# Antibody Fv design against a DUF1027 domain-containing protein

The target is a DUF1027 domain-containing protein from Bacillota: METISIQGKEYELITNHKNGWNPEAFRKRYSDILGKYDYIVGDWGYGQLRLKGFFSDHHPKATNDSKISYLEEYLNEYCNFGCAYFVLRCVNNKRHYTKSRKGKQRERRVYEKR

The starting Fv, with heavy (H:) and light (L:) chains each numbered sequentially: VH: QVQLQQSDAELVKPGASVKISCKASGYDVNEAKMHWVKQKPEQGLEWIGYIVIGYGATKYNEKFKGKATLTADKSSSTAYMQLNSLTSEDSAVYFCKMGGRVYWGQGTTLTVSS VL: DIVMTQSQKFMSTSLGNRVSVTCKASQNIKNLVAWFQQKPGQSPKTLIYSAKLRNSGVPDRFTGSGSGTDFTLTINNVQSEDLAEYFCQQASSPPLTFGGGTKLEIK

The predicted pose of the binder on its target:
Amino acid sequence: METISIQGKEYELITNHKNGWNPEAFRKRYSDILGKYDYIVGDWGYGQLRLKGFFSDHHPKATNDSKISYLEEYLNEYCNFGCAYFVLRCVNNKRHYTKSRKGKQRERRVYEKR
Amino acid sequence: QVQLQQSDAELVKPGASVKISCKASGYDVNEAKMHWVKQKPEQGLEWIGYIVIGYGATKYNEKFKGKATLTADKSSSTAYMQLNSLTSEDSAVYFCKMGGRVYWGQGTTLTVSS
Amino acid sequence: DIVMTQSQKFMSTSLGNRVSVTCKASQNIKNLVAWFQQKPGQSPKTLIYSAKLRNSGVPDRFTGSGSGTDFTLTINNVQSEDLAEYFCQQASSPPLTFGGGTKLEIK
Repeated sequence: METISIQGKEYELITNHKNGWNPEAFRKRYSDILGKYDYIVGDWGYGQLRLKGFFSDHHPKATNDSKISYLEEYLNEYCNFGCAYFVLRCVNNKRHYTKSRKGKQRERRVYEKR
Repeated sequence: QVQLQQSDAELVKPGASVKISCKASGYDVNEAKMHWVKQKPEQGLEWIGYIVIGYGATKYNEKFKGKATLTADKSSSTAYMQLNSLTSEDSAVYFCKMGGRVYWGQGTTLTVSS
Repeated sequence: DIVMTQSQKFMSTSLGNRVSVTCKASQNIKNLVAWFQQKPGQSPKTLIYSAKLRNSGVPDRFTGSGSGTDFTLTINNVQSEDLAEYFCQQASSPPLTFGGGTKLEIK
């Protein structure tokens, strides 16, 4: 199982659709606001890597837009059909449960700059 | 919150063309798929295709290739659907909608009458 | 093309009852189904997306269930304003396709 460590967080690669996983691109795009999420999804829908965080569905901060069960709909809404993407899951890192009151606004800024 | 405002109802003669607009306002409207849907009385809903306003990327239902042309103006966040070579079969209500959080326009009624 | 089948075209119920509207996909579509409500003379309104996620502003008495090929919209404690037609739609594969609709009448 492939893993990556960044800023004190450890992530397991659980999905690598159409070889979307690129660890160098991920490190370049990573932002510390992603550390609060249980999952990080990267997609190549329009040629540049975008990162989005998701919570597990039971997480107290999860909304419909940030639950991992929304992932397939998110990809269908924002990515061309068949786009390359990957999914990372945060594993056994105490920081992956850091609750954030900054919410969705910081997610959007991360995506727009990538 | 996304809002979708469509152009007014149209009454046209057979053989003409019409261009229906859908202005989107809200966050991320240029990055999401804007779908077009046809509804005739007593018949179900038919998906025509989508456009991503910010990228110009399109996908069509094969049934509507040649009938419908999807375009967009990124600066105004407006999607357009042109319907060509109109017949009475094109008389319907046409909706724009955005996918995942699923906002519907108010509909544009097209009447093709000699 | 993926066919979405709503086997009941009409349903009738009384206020306060529970009704279930079903939708069957001709192939596995995971959770990529949405449910729409359309009242007479109005545009459709999304109730449920991703099979189970309730859209903003939709009352808790609307719930979605199912995965794969069999999906259900359940309306608990039916109210008079629930008089409408209900459609499912798959978002898994183009062309995107809709169910034929189920008209709910309230006695």

All structures and binding outcomes here are predicted from modelled complexes, not measured.

## Trial 1: H:Glu31→Met/L:Ser92→Tyr

Swapping in H:Glu31→Met/L:Ser92→Tyr leaves predicted binding about level with the starting design, which remains the parent. In CDR-H1, methionine keeps the packing against target Tyr78 but cannot make glutamate's salt bridge to target Arg50. In CDR-L3, tyrosine only grazes target Asn76 and Phe81, as serine does.

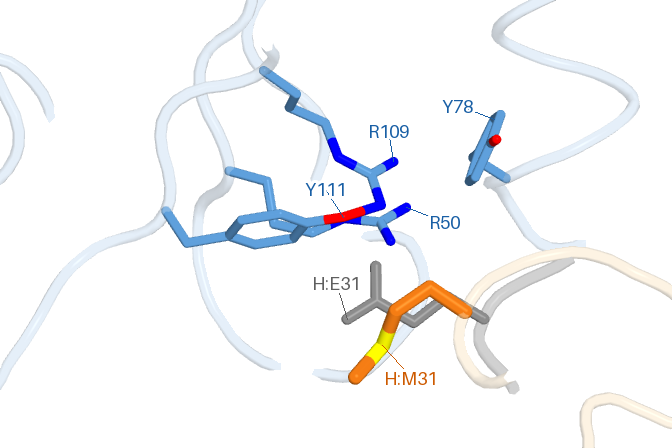
H:Glu31→Met near target Arg50, Tyr78, Arg109 and Tyr111, with the old side chain gray, the new one orange and target residues blue. In every panel, a dashed line is a polar contact in that particular model; some don't hold up in repeat predictions, and the text doesn't count them.

## Trial 2: H:Asp28→Asn/L:Leu53→Ser/L:Ser92→Tyr

Our model estimates that H:Asp28→Asn/L:Leu53→Ser/L:Ser92→Tyr hardly alters binding, so the parent stays. Shortening L:Leu53 in CDR-L2 removes its packing against target Asn64 and Tyr70, and neighbouring light-chain contacts with target Asn64, Ser69 and Tyr70 go too. H:Asn28 and L:Tyr92 offer only glancing contacts in return, which suggests that this edge of the interface contributes little.

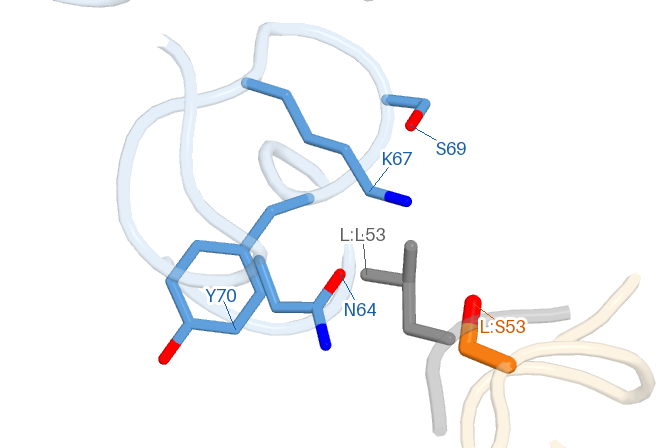
L:Leu53→Ser with target Asn64, Lys67, Ser69 and Tyr70.

## Trial 3: H:Glu31→Met/L:Ser50→Thr

For H:Glu31→Met/L:Ser50→Thr, the predicted result is parity with the parent, and neither change is kept. In CDR-L2, threonine turns a passing contact with target Glu73 into a hydrogen bond. Meanwhile the bridge to target Arg50 disappears, as does the H:Gly100 backbone bond to target Glu77, so gains and losses may cancel.

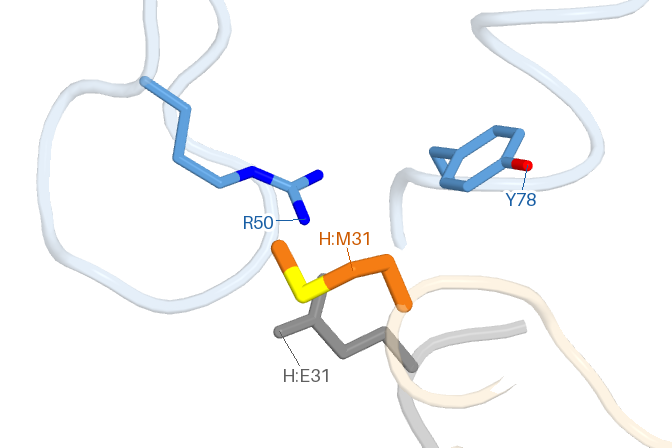
H:Glu31→Met with target Arg50 and Tyr78.

## Trial 4: H:Val102→Gly/L:Ser50→Thr/L:Ala91→Lys

The H:Val102→Gly/L:Ser50→Thr/L:Ala91→Lys variant is a better predicted binder and becomes the parent. L:Lys91 in CDR-L3 retains alanine's backbone hydrogen bond to target Asn76 and adds a salt bridge to target Glu73. L:Thr50 hydrogen-bonds to that same glutamate through side chain and backbone, and rests against target Tyr70. Position H:102 in CDR-H3 makes no lasting contact either way.

A long, positive side chain plausibly suits this acidic helix, though the three changes share the credit. The gain comes despite H:Glu31 losing its packing against target Tyr78 and H:Gly100 its bond to target Glu77.

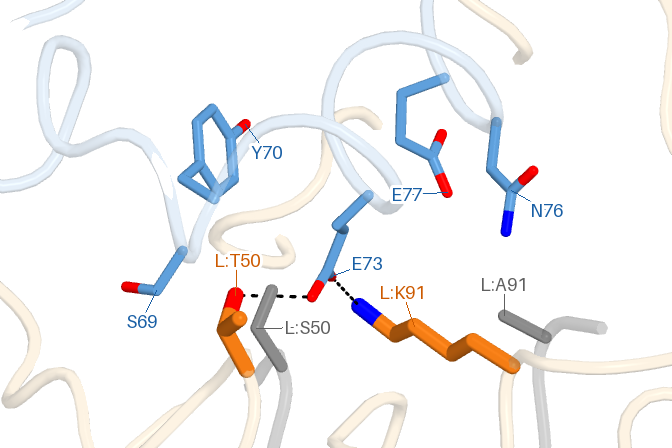
L:Ala91→Lys/L:Ser50→Thr with target Ser69, Tyr70, Glu73, Asn76 and Glu77.

## Trial 5: L:Thr50→Ser/L:Leu53→Thr

Basically, L:Thr50→Ser/L:Leu53→Thr pushes predicted binding neither up nor down, and the parent stands. L:Ser50 gives up the hydrogen bonds to target Glu73, and L:Thr53 lets go of target Asn64 and Tyr70. CDR-L1 also sheds contacts, while H:Glu31 and H:Ala57 gain packing against target Tyr78 and Tyr46, respectively. The threonine's bonds therefore look dispensable here, perhaps because the heavy chain compensates.

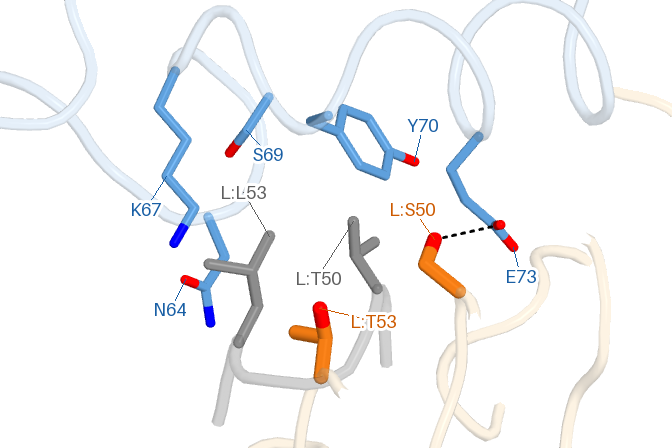
L:Thr50→Ser/L:Leu53→Thr with target Asn64, Lys67, Ser69, Tyr70 and Glu73.

## Trial 6: H:Met34→Leu/L:Leu53→Ser

Swapping in H:Met34→Leu/L:Leu53→Ser gives a stronger predicted binder, and both changes carry forward. Neither new residue engages the target steadily, and the serine again forfeits leucine's packing. As several light-chain contacts fade, H:Tyr50 gains a hydrogen bond to target Asn80, H:Ala57 meets target Tyr46, and H:Glu31 meets target Tyr78.

The Fv may be settling toward its heavy-chain side, but a similar shift brings no gain in trial 5, so the contacts do not fully explain this one.

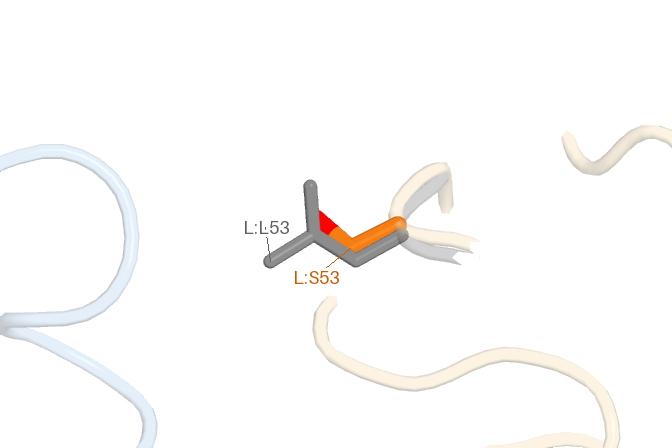
L:Leu53→Ser with the old binder laid onto the new pose, and no target residue near enough to draw.

## Trial 7: L:Asn31→Ser/L:Asn55→Gln/L:Ser92→Tyr

Our model estimates that L:Asn31→Ser/L:Asn55→Gln/L:Ser92→Tyr boosts binding, making this the parent. L:Ser31 in CDR-L1 drops asparagine's hydrogen bond to target Glu72, position L:55 in CDR-L2 stays uninvolved, and L:Tyr92 merely brushes target Phe81. The one new contact is elsewhere, between H:Tyr55 and target Arg50. Nothing at the changed positions accounts for the gain.

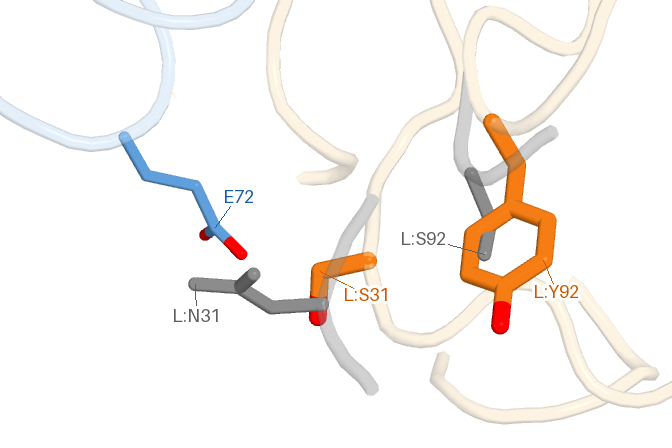
L:Ser92→Tyr/L:Asn31→Ser with target Glu72.

## Trial 8: H:Val52→Leu/H:Arg101→Leu/L:Pro94→Val

For H:Val52→Leu/H:Arg101→Leu/L:Pro94→Val, the result is a large loss of predicted binding, so the parent is retained. Leucine at H:101 in CDR-H3 cannot replace arginine's salt bridge to target Asp65, and valine at L:94 in CDR-L3 loses proline's contact with target Phe81. H:Leu52 in CDR-H2 still lies against target Tyr46.

Proline packs well against aromatic rings and restrains its loop, so its removal could matter as much as the lost charge. New bonds from H:Tyr50 to the target Phe81 backbone and from L:Lys30 to target Glu72 do not rescue the variant.

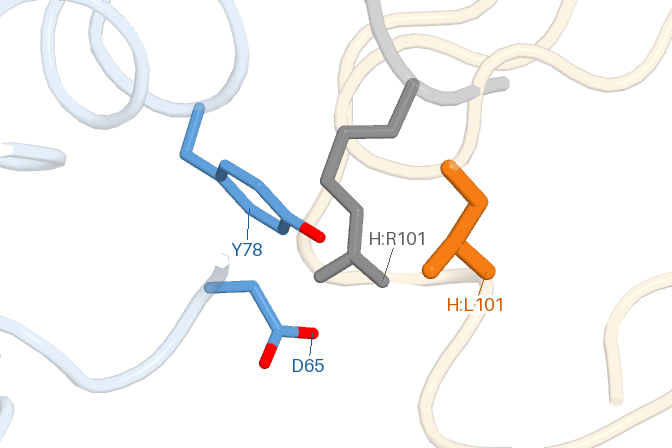
H:Arg101→Leu with target Asp65 and Tyr78, the old binder laid onto the new pose.

## Trial 9: H:Gly56→Asp/L:Lys30→Gly

The H:Gly56→Asp/L:Lys30→Gly variant is predicted to bind better than the parent and replaces it. Neither position, in CDR-H2 and CDR-L1 respectively, holds a steady contact before or after; the starting design's bridge from L:Lys30 to target Glu72 is already absent. L:Leu32 gains packing against target Asn76. Altered loop shape or overall charge might contribute, but the contacts leave the cause open.

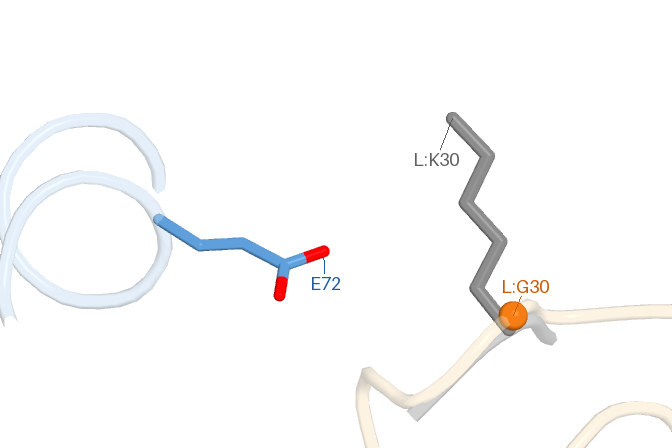
L:Lys30→Gly with target Glu72.

## Trial 10: H:Glu31→Met/L:Val33→Leu

Basically, H:Glu31→Met/L:Val33→Leu pushes predicted binding downward, and the pair is discarded. Methionine again keeps target Tyr78 and loses the bridge to target Arg50, and now the hydrogen bond from H:Asp28 to that tyrosine goes too. These polar contacts may matter more in this parent, although L:Leu33, which like valine stays off the target, could act indirectly.

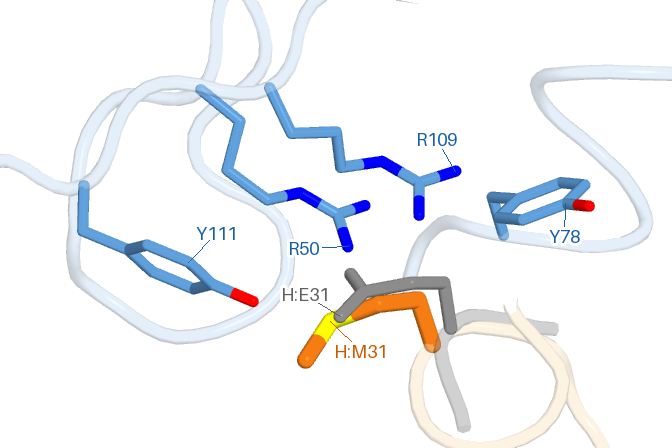
H:Glu31→Met with target Arg50, Tyr78, Arg109 and Tyr111, the old binder laid onto the new pose.

## Trial 11: H:Asp28→Trp/H:Tyr50→Ile/H:Gly100→Ile

Swapping in H:Asp28→Trp/H:Tyr50→Ile/H:Gly100→Ile leaves a far weaker predicted binder, which is not kept. In the parent, H:Asp28 hydrogen-bonds to target Tyr78, H:Tyr50 in CDR-H2 lies against target Phe81, and the H:Gly100 backbone bonds to target Tyr70. The variant cannot be placed reliably, so its contacts are unknown. A branched side chain replacing glycine so near the target could crowd the interface, but any of the three changes may be responsible.

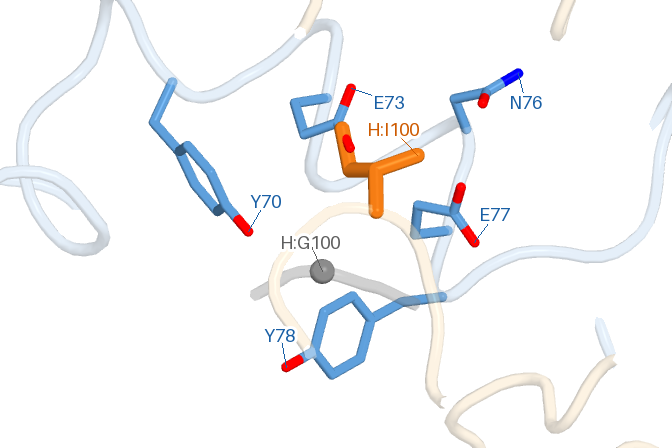
H:Gly100→Ile with target Tyr70, Glu73, Asn76, Glu77 and Tyr78, the variant laid onto the parent's pose.

## Trial 12: H:Asp28→Ser/H:Glu31→Met

Our model estimates that H:Asp28→Ser/H:Glu31→Met diminishes binding, and the parent stays. Serine loses both the hydrogen bond and the packing with target Tyr78, while methionine only skims that ring and target Arg50. Removing both carboxylates appears to loosen the hold of CDR-H1 on this patch.

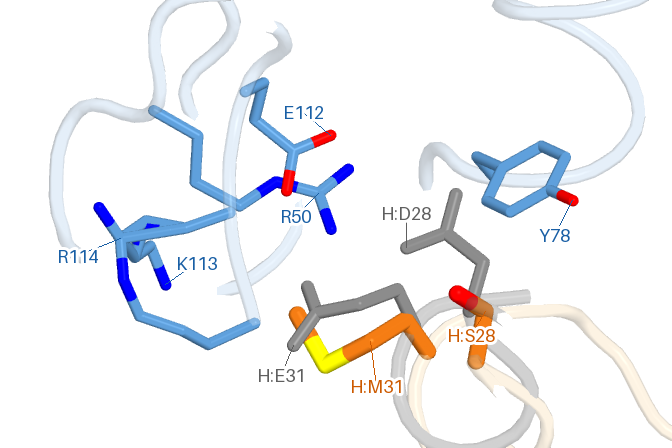
H:Glu31→Met/H:Asp28→Ser with target Arg50, Tyr78, Glu112, Lys113 and Arg114.

## Trial 13: L:Ile29→Val/L:Ser56→Asp

For L:Ile29→Val/L:Ser56→Asp, computed binding is on a par with the parent, which remains in place. Position L:29 in CDR-L1 has no lasting contact with either side chain. L:Asp56 in CDR-L2 gains a hydrogen bond to target Asn64, and H:Arg101 adds packing against target Tyr70. A peripheral hydrogen bond may do little more than replace one to water.

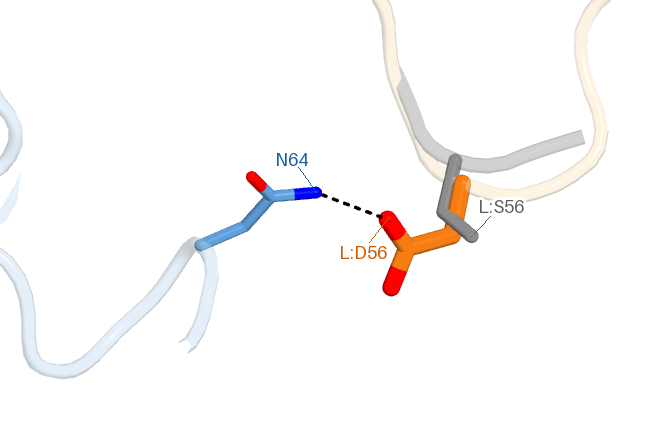
L:Ser56→Asp with target Asn64.

## Trial 14: H:Glu31→Met/H:Arg101→Ser/L:Ser56→Asp

The H:Glu31→Met/H:Arg101→Ser/L:Ser56→Asp variant is predicted to bind about as well as the parent and is not adopted. The salt bridges to target Arg50 and Asp65 vanish, along with the H:Asp28 bond to target Tyr78, while L:Asp56 again bonds to target Asn64. The contacts do not explain why so much loss is tolerated. The result does caution against blaming trial 8 on the missing H:Arg101 bridge alone.

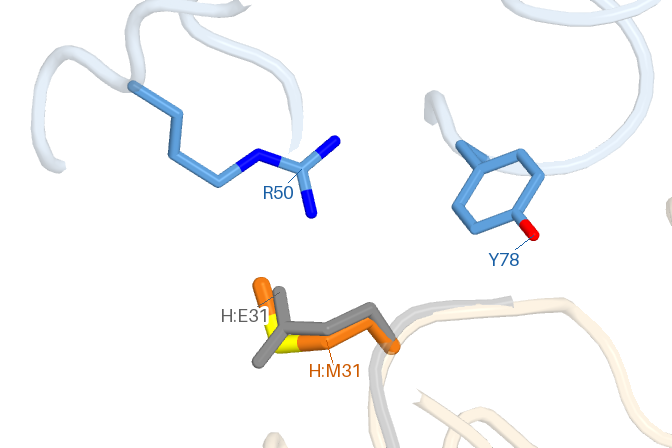
H:Glu31→Met beside target Arg50 and Tyr78.

## Trial 15: H:Glu31→Gln/H:Tyr50→Val

H:Glu31→Gln/H:Tyr50→Val pushes predicted binding sharply downward, and the parent stands. Neutral glutamine keeps the packing against target Tyr78 but not the bridge to target Arg50. Valine still touches target Phe81, though it offers much less surface than an aromatic ring. H:Asp28 and H:Gly100 lose their hydrogen bonds, and L:Lys91 its packing against target Asn76.

Since losing the H:Glu31 charge costs less in other trials, suspicion falls on the removal of H:Tyr50, although that change is never tested alone.

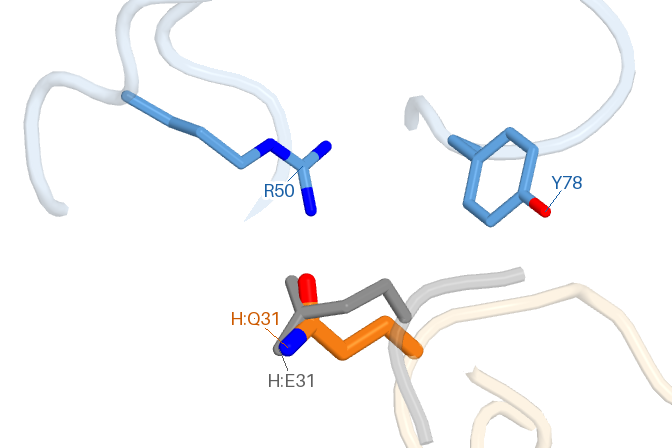
H:Glu31→Gln with target Arg50 and Tyr78.

## The overall best design

The best design comes from trial 9, with a confidently modelled interface and far better predicted binding than the start. It carries H:Met34→Leu/H:Gly56→Asp/H:Val102→Gly and L:Lys30→Gly/L:Asn31→Ser/L:Ser50→Thr/L:Leu53→Ser/L:Asn55→Gln/L:Ala91→Lys/L:Ser92→Tyr.

Its sequence: VH: QVQLQQSDAELVKPGASVKISCKASGYDVNEAKLHWVKQKPEQGLEWIGYIVIGYDATKYNEKFKGKATLTADKSSSTAYMQLNSLTSEDSAVYFCKMGGRGYWGQGTTLTVSS VL: DIVMTQSQKFMSTSLGNRVSVTCKASQNIGSLVAWFQQKPGQSPKTLIYTAKSRQSGVPDRFTGSGSGTDFTLTINNVQSEDLAEYFCQQKYSPPLTFGGGTKLEIK

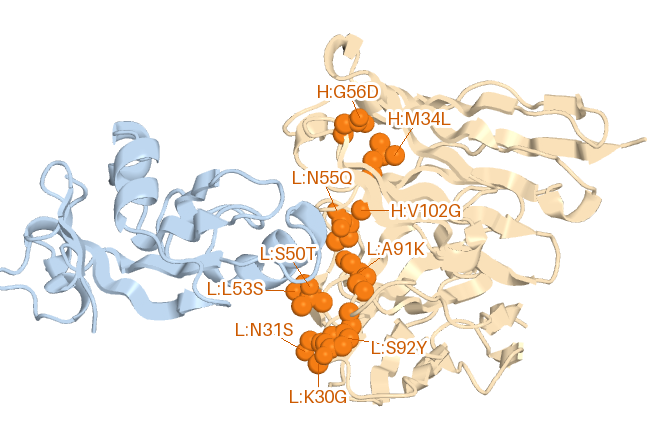
The whole final complex, target pale blue and binder pale orange, with side chains that differ from the start as orange spheres.

## What this target wants from a binder

The predictions favor positive charge and hydrogen-bond donors facing the target's acidic helix. In the final model L:Lys91 bridges target Glu73 and Glu77, supported by H:His35 and the more replaceable L:Thr50. H:Lys33, never varied, bonds to the target backbone at Asn76, Glu77 and Cys79.

Around that centre they favor rings and hydrophobic side chains: H:Tyr50, L:Pro94 and L:Leu96 against target Phe81, and H:Val52, H:Tyr55 and H:Ala57 against target Tyr46. Acidic residues at H:28 and H:31 are the safer choice beside target Tyr78 and Arg50, although the salt bridges of H:Glu31 and H:Arg101 can sometimes be spared. A small polar residue suffices at L:53.

The combinations to avoid, judging by the largest predicted losses, are those that make H:Tyr50 aliphatic, add bulk at H:Gly100, or replace H:Arg101 and L:Pro94 together with aliphatic residues. Each comes with other changes, so individual costs remain inferences.